The target was a winged helix-turn-helix domain-containing protein from Desulfosarcina: MQSEPDKKIALKQLRQERRQSIKKATAAMKAQRKTIKAIEASLSNGAATVPEIAVRAGIPTDEALWFIATMKKYGQVVEEGKDGGYYRYTSIHAEAEDKKTGDRP

The starting antibody Fv, numbered sequentially along each chain, was: VH: EVQLVESGGGLVQPGGSLRLSCAASGFTVSDYNMNWVRQAPGKGLEWVSYISANTGNPYYADSVKGRFTISRDNAKNSLYLQMNSLRAEDTAVYYCARALGGKYNPFYSAILAYWGQGTLVTVSS VL: DIVMTQSPLSLPVTPGEPASISCRSSQSLQFSKGKYLLDWYLQKPGQSPQLLIYLASNRASGVPDRFSGSGSGTDFTLKISRVEAEDVGVYYCMQSLNYYTFGQGTRLEIK

Backbone model:
Amino acid sequence: MQSEPDKKIALKQLRQERRQSIKKATAAMKAQRKTIKAIEASLSNGAATVPEIAVRAGIPTDEALWFIATMKKYGQVVEEGKDGGYYRYTSIHAEAEDKKTGDRP
Amino acid sequence: EVQLVESGGGLVQPGGSLRLSCAASGFTVSDYNMNWVRQAPGKGLEWVSYISANTGNPYYADSVKGRFTISRDNAKNSLYLQMNSLRAEDTAVYYCARALGGKYNPFYSAILAYWGQGTLVTVSS
Amino acid sequence: DIVMTQSPLSLPVTPGEPASISCRSSQSLQFSKGKYLLDWYLQKPGQSPQLLIYLASNRASGVPDRFSGSGSGTDFTLKISRVEAEDVGVYYCMQSLNYYTFGQGTRLEIK
Repeated sequence: MQSEPDKKIALKQLRQERRQSIKKATAAMKAQRKTIKAIEASLSNGAATVPEIAVRAGIPTDEALWFIATMKKYGQVVEEGKDGGYYRYTSIHAEAEDKKTGDRP
Repeated sequence: EVQLVESGGGLVQPGGSLRLSCAASGFTVSDYNMNWVRQAPGKGLEWVSYISANTGNPYYADSVKGRFTISRDNAKNSLYLQMNSLRAEDTAVYYCARALGGKYNPFYSAILAYWGQGTLVTVSS
Repeated sequence: DIVMTQSPLSLPVTPGEPASISCRSSQSLQFSKGKYLLDWYLQKPGQSPQLLIYLASNRASGVPDRFSGSGSGTDFTLKISRVEAEDVGVYYCMQSLNYYTFGQGTRLEIK
């Protein structure tokens, strides 16, 4: 039904959409890795509750909750007692990271 | 001395776009959580977006999610807000705000200690 | 979402008298023992907002000691022991436990 030029335009549009989808997926994976790293760093000095983790990592509390729940499911963190109404969490395999606070006041 | 200077406000049609800039001096923009907060004429303050110092990830209020993009340029020491698909309810003075803390003192990362003078965005037919 | 409710919304005060502003959140703002993600901002007429009180009770640099913050959990109070003419403006509380939400504002006016 469509002519050869119409098929060529449609194929070009599909390729552009695929490239944008790949870019979005790559950016999402990088953001997830950064969030996991920030959460692990927040636990390097000891167990913490989800709100404490969120403050230390500089992320919203609901995001910290989602990542902690996922990390617990896959054995990367464990519950370690309670602090009031919140569980405290600790990392299973986190090395003690040298958290460079900087020499800056 | 910490300074924040917003620019890029103006009159725009509904559905249009604007890019706001915030030039920062006296600190490194990537060391702190950086925020946009807006105030509609005669109304209260509404948080719009922040970018995390620690992760570089952006966060948005539901009212702007999918339409606005926060970013920073470390070489220019500047914060940006790309606003697309603008609506009449986006009419406001937009403030750039720096947190008291961020990368090095995260307990203070949500305390909006420094504010610019604001830039007015008017979305009107 | 965390809802922030201020009371009163309008507060006429005679100079030299005390003033009290209430801020209530729909859920606890505690992030650590004894620490709450609740801040107070003042916007004077024609000016940008300025930080007044952070983490419920700490005065920001340069804020006079007639301003004090208190509260815990879901209930927070800003007090001005003796209102001065320069205190006129709109006072906002803000939660930062999950994203940021401002209260509606309390307009303090001189009678």

Every structure and effect on binding described here was computed by a predictive model, not measured.

## Candidate 1: VH 54

Mutating N to F at VH position 54 was predicted to boost binding, making this the current lead. The asparagine had hydrogen-bonded to the backbone of target R56 and A57. The ring instead lay against target A38 and A41, while VH Y50 settled onto target G58. Covering these small helical side chains probably repaid the lost bonds.

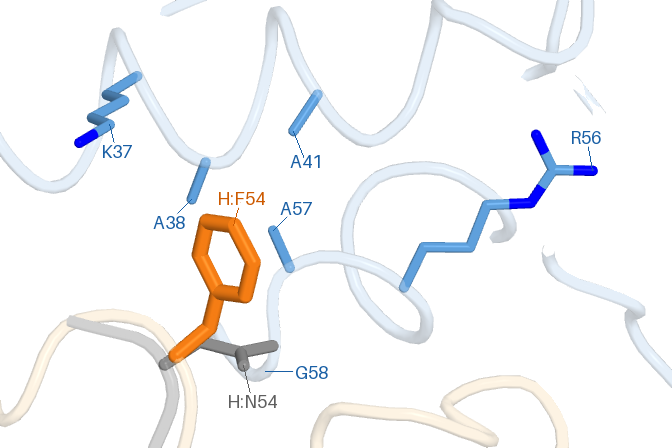
N (gray) to F (orange) at VH position 54, with target A38, A41, R56 and A57 in blue. Only one of the repeated predictions is pictured each time, with dashes for its possible hydrogen bonds; the discussion ignores those that don't recur across predictions.

## Candidate 2: VH 106, VL 32 and 97

Together, P to M at VH position 106, S to R at VL 32 and L to F at VL 97 outperformed the current lead in silico and were carried forward. VL R32 turned a hydrogen bond with target E52 into a salt bridge, and VL F97 extended leucine's packing from target P51 to T61. VH M106, like the proline, rested on target R56. The VL mutations seemed the likelier contributors, though neither was isolated.

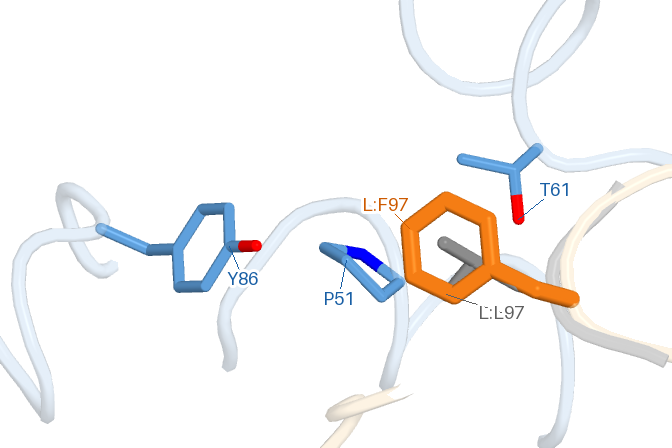
L to F at VL position 97, with target P51, T61 and Y86.

## Candidate 3: VH 59, VL 32 and 98

Y to W at VH position 59, R to K at VL 32 and N to L at VL 98 scored far below the current lead. The antibody could not be placed reliably. Leucine lacks the amide with which VL N98 had bonded to the backbone of target T61 and D62, and tryptophan may have fitted poorly against target I59, P60 and E63.

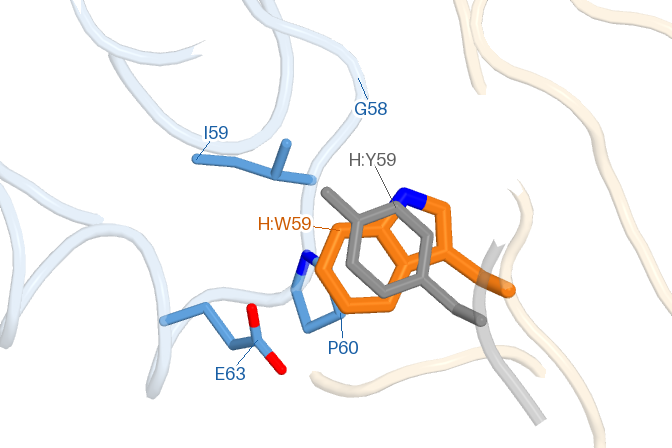
Y to W at VH position 59, with target I59, P60 and E63.

## Candidate 4: VH 54 and 108, VL 100

Combining F to I at VH position 54, Y to P at VH 108 and Y to T at VL 100 was predicted to be harmful. Isoleucine reached target A57 but no longer A38 or A41, and packing on target R56, G58 and I59 lapsed elsewhere. The proline's new contact with target V55 apparently fell short of compensating. VL 100 had no stable partner before or after.

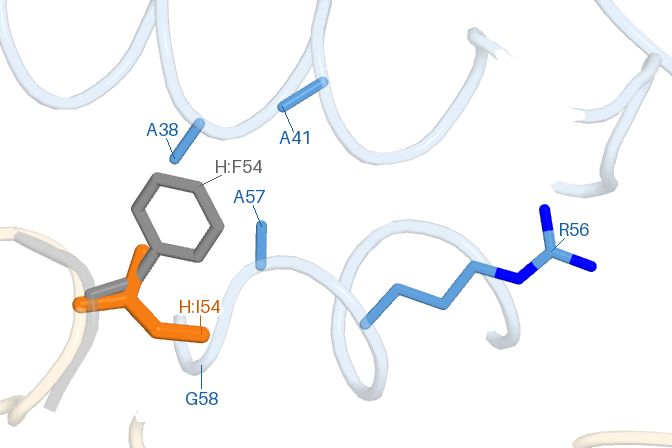
F to I at VH position 54, with target A38, A41 and A57.

## Candidate 5: VH 54 and 106, VL 97

F to Y at VH position 54, with the reversions M to P at VH 106 and F to L at VL 97, underperformed in silico. The more polar tyrosine kept target A38 but lost A41 and A57, and leucine gave up packing against target T61. Proline still met target R56, so thinner packing at the other sites was a plausible cause.

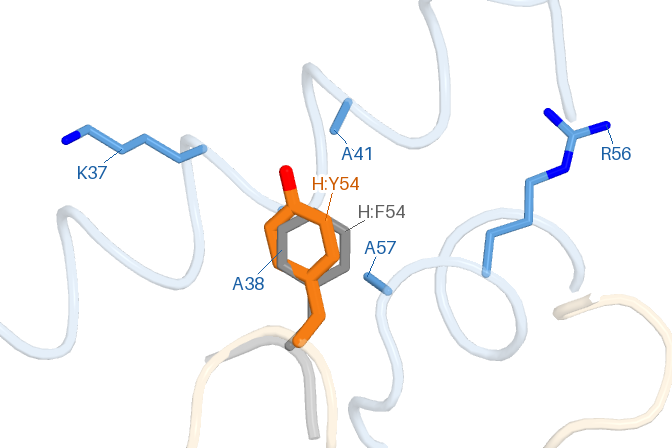
F to Y at VH position 54, with target A38, A41 and A57.

## Candidate 6: VH 57 and 106, VL 31

N to S at VH position 57, M to W at VH 106 and F to M at VL 31 scored about level with the current lead and were not kept. Tryptophan and methionine preserved their predecessors' contacts. Serine let go of target A31 and T35, and VL Y99 left target D62, perhaps offset by new backbone hydrogen bonds from VL Q30 and K33 to target Y86 and D83.

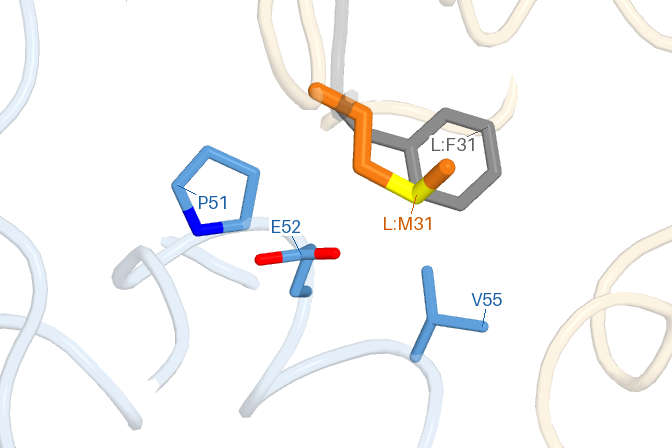
F to M at VL position 31, with target P51, E52 and V55.

## Candidate 7: VH 59 and 107, VL 99

Predicted binding diminished sharply with Y to W at VH position 59, F to Y at VH 107 and Y to H at VL 99. Tryptophan retained the packing but not the hydrogen bond to target E63, while histidine bonded to target D62 without packing against it. VH 107 still only grazed target V55. VH S52 and S109 also lost their bonds to the target backbone, suggesting a disturbed polar network.

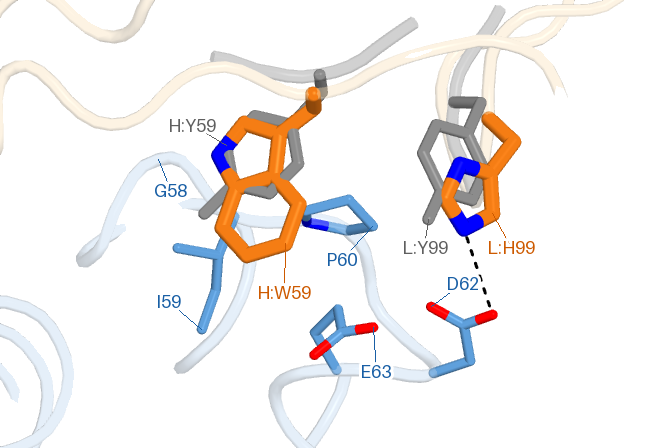
Y to W at VH position 59 and Y to H at VL 99, with target P60, D62 and E63.

## Candidate 8: VH 106 and 109, VL 30

M to P at VH position 106, S to P at VH 109 and Q to L at VL 30 scored below the current lead. Lacking a hydroxyl, VH P109 could only lean on target V55, whose backbone serine had hydrogen-bonded. VL Y99 also lost its bond to target D62. These losses may explain the drop, since contacts at the other mutated sites were unchanged.

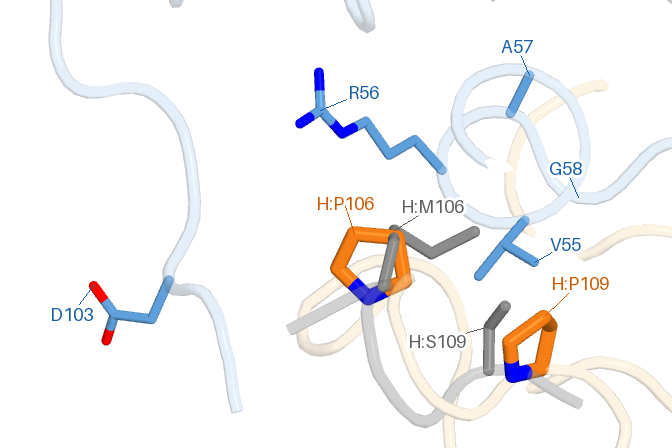
M to P at VH position 106 and S to P at VH 109, with target V55 and R56.

## Candidate 9: VH 50 and 55, VL 98

Y to F at VH position 50, T to K at VH 55 and N to Y at VL 98 were predicted to be very harmful. No dependable pose emerged. The mutations removed groups that had bonded to the backbone of target G58, T61 and D62, and put a possibly repulsive lysine where threonine had touched target K34.

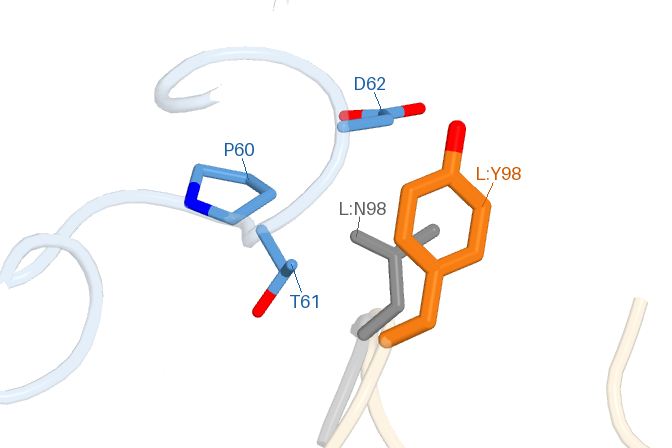
N to Y at VL position 98, laid onto the earlier pose, with target P60, T61 and D62.

## Candidate 10: VH 54 and 109, VL 31

The candidate carrying F to W at VH position 54, S to A at VH 109 and F to I at VL 31 greatly underperformed in silico. Target V55 lost both its backbone bond to VH 109 and its packing with VL 31, and VL Y99 left target D62. New interactions, tryptophan with the backbone of target R56 and VL R32 with target D83, apparently could not make up for this.

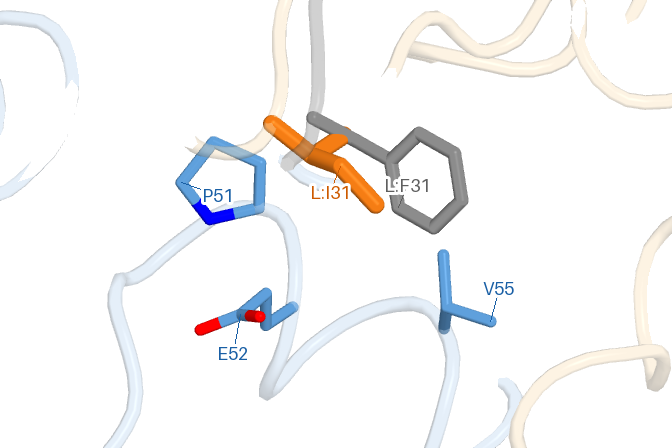
F to I at VL position 31, with target P51, E52 and V55.

## Candidate 11: VH 31, 54 and 106

In VH, D to N at position 31, F to Y at 54 and M to P at 106 were predicted to diminish binding. VH 31 had no lasting contact either way, and proline stayed on target R56. As in candidate 5, tyrosine lost target A41 and A57, hinting that its hydroxyl suited this nonpolar patch poorly.

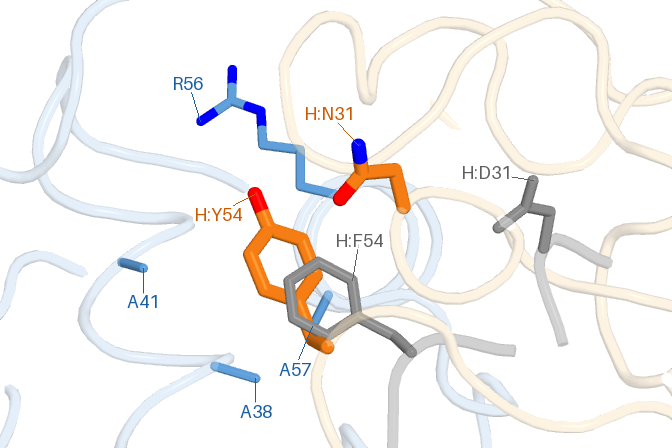
F to Y at VH position 54 and D to N at VH 31, with target A38, A41 and A57.

## Candidate 12: VH 57, 106 and 107

In VH, N to K at position 57, M to P at 106 and F to D at 107 scored above the current lead, and this candidate replaced it. Lysine exchanged target A31 and T35 for a salt bridge with target E63. Aspartate, replacing a ring that had merely brushed target V55, paired with target R56, where proline maintained the packing.

Charge complementarity probably outweighed the lost contacts of VH T55, VL F31 and VL Y99 with target K34, V55 and D62, respectively. VH F54 now lay along target R56, A57 and G58, and VL R32 came near the like charge of target R56.

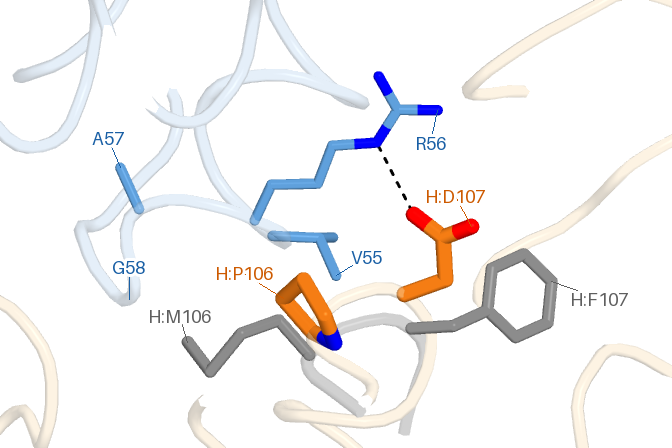
M to P at VH position 106 and F to D at VH 107, with target V55 and R56.

## Candidate 13: VH 33 and 55, VL 30

N to L at VH position 33, T to Y at VH 55 and Q to V at VL 30 scored far below the current lead. Leucine gained target G58 and tyrosine target K34, K37 and A38, but the pose shifted, perhaps to accommodate the bulk. VH F54 slipped off target R56 and A57, and the hydrogen bonds from VH S52 to target G58 and VL 30 to target Y86 disappeared.

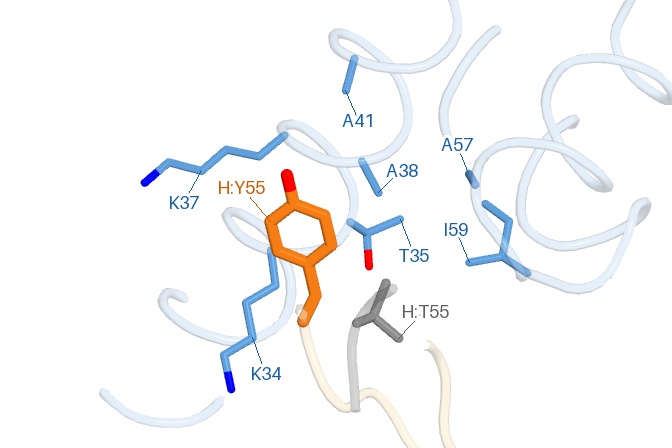
T to Y at VH position 55, with target K34, K37 and A38.

## Candidate 14: VH 59, VL 28 and 97

Y to F at VH position 59, S to T at VL 28 and F to T at VL 97 were predicted to diminish binding greatly. Phenylalanine packed like tyrosine but could not hydrogen-bond to target E63. VL T97 kept its backbone bond yet no longer covered target P51 and T61. Either loss could have mattered, whereas VL 28 remained peripheral.

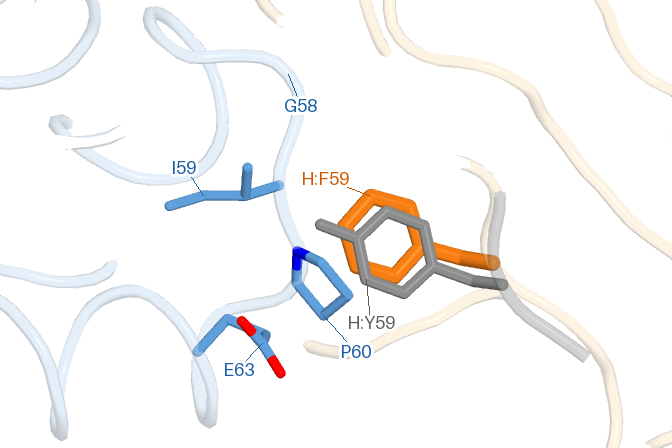
Y to F at VH position 59, with target I59, P60 and E63.

## Candidate 15: VH 106 and 107, VL 98

With P to I at VH position 106, D to W at VH 107 and N to T at VL 98, the antibody underperformed severely in silico. Its placement was too uncertain to read contacts. Tryptophan removed the charge facing target R56, and threonine may have been too short to reach the backbone of target T61 and D62.

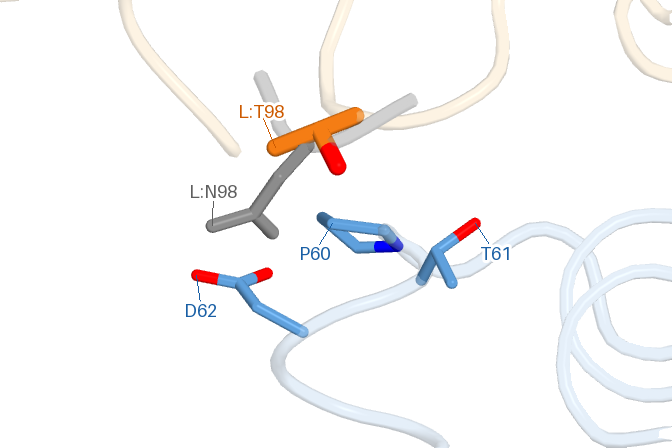
N to T at VL position 98, with target P60, T61 and D62.

## Candidate 16: VH 50 and 54, VL 99

Y to R at VH position 50, F to Y at VH 54 and Y to F at VL 99 were predicted to be strongly harmful. No trustworthy pose was available to explain why. Earlier candidates with VH Y54 had suffered less, casting suspicion on the loss of VH Y50 from target G58.

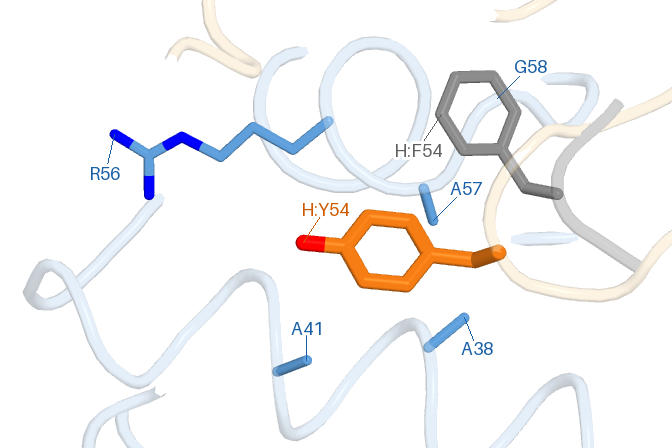
F to Y at VH position 54, with target R56, A57 and G58.

## Candidate 17: VH 50

On its own, Y to E at VH position 50 scored far below the current lead and left the pose undetermined. Tyrosine had covered target G58 and hydrogen-bonded to its backbone. A shorter, charged glutamate presumably could do neither.

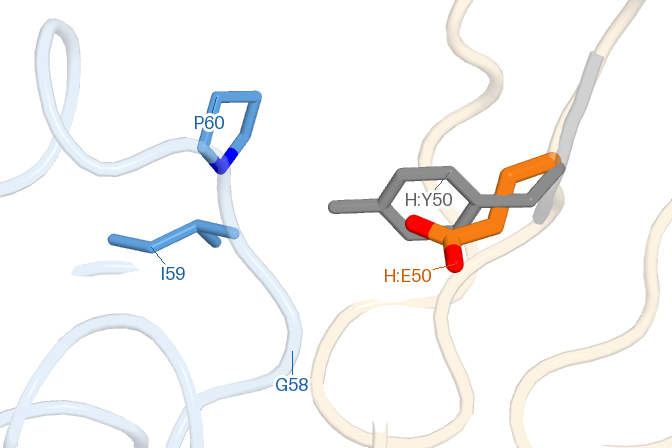
Y to E at VH position 50, laid onto the earlier pose, with target G58, I59 and P60.

## What the predictions favored

Candidate 12 was the best overall, scoring far above the start with a confidently predicted interface: VH: EVQLVESGGGLVQPGGSLRLSCAASGFTVSDYNMNWVRQAPGKGLEWVSYISAFTGKPYYADSVKGRFTISRDNAKNSLYLQMNSLRAEDTAVYYCARALGGKYNPDYSAILAYWGQGTLVTVSS VL: DIVMTQSPLSLPVTPGEPASISCRSSQSLQFRKGKYLLDWYLQKPGQSPQLLIYLASNRASGVPDRFSGSGSGTDFTLKISRVEAEDVGVYYCMQSFNYYTFGQGTRLEIK

It carried N to F at VH position 54, N to K at VH 57, F to D at VH 107, S to R at VL 32 and L to F at VL 97.

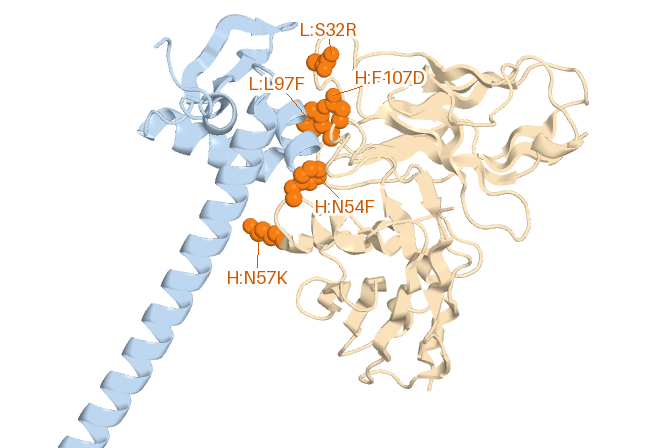
The final complex, with the target pale blue, the binder pale orange and side chains differing from the start as orange spheres.

The predictions favored hydrogen bonding to the target backbone between V55 and D62, through hydroxyls at VH 50, 52 and 109 and an amide at VL 98, with VH Y59 bonding to target E63. For packing, they preferred phenylalanine at VH 54, against target R56 to G58, and at VL 97, over target P51 and T61. They also favored complementary charges: VL R32, VH K57 and VH D107 opposite target E52, E63 and R56.

They argued against replacing VH Y50, VH Y59, VH S109 or VL N98, or enlarging VH T55. Only VH 50 and 54 were mutated alone, so the other preferences remained inferences from combined mutations.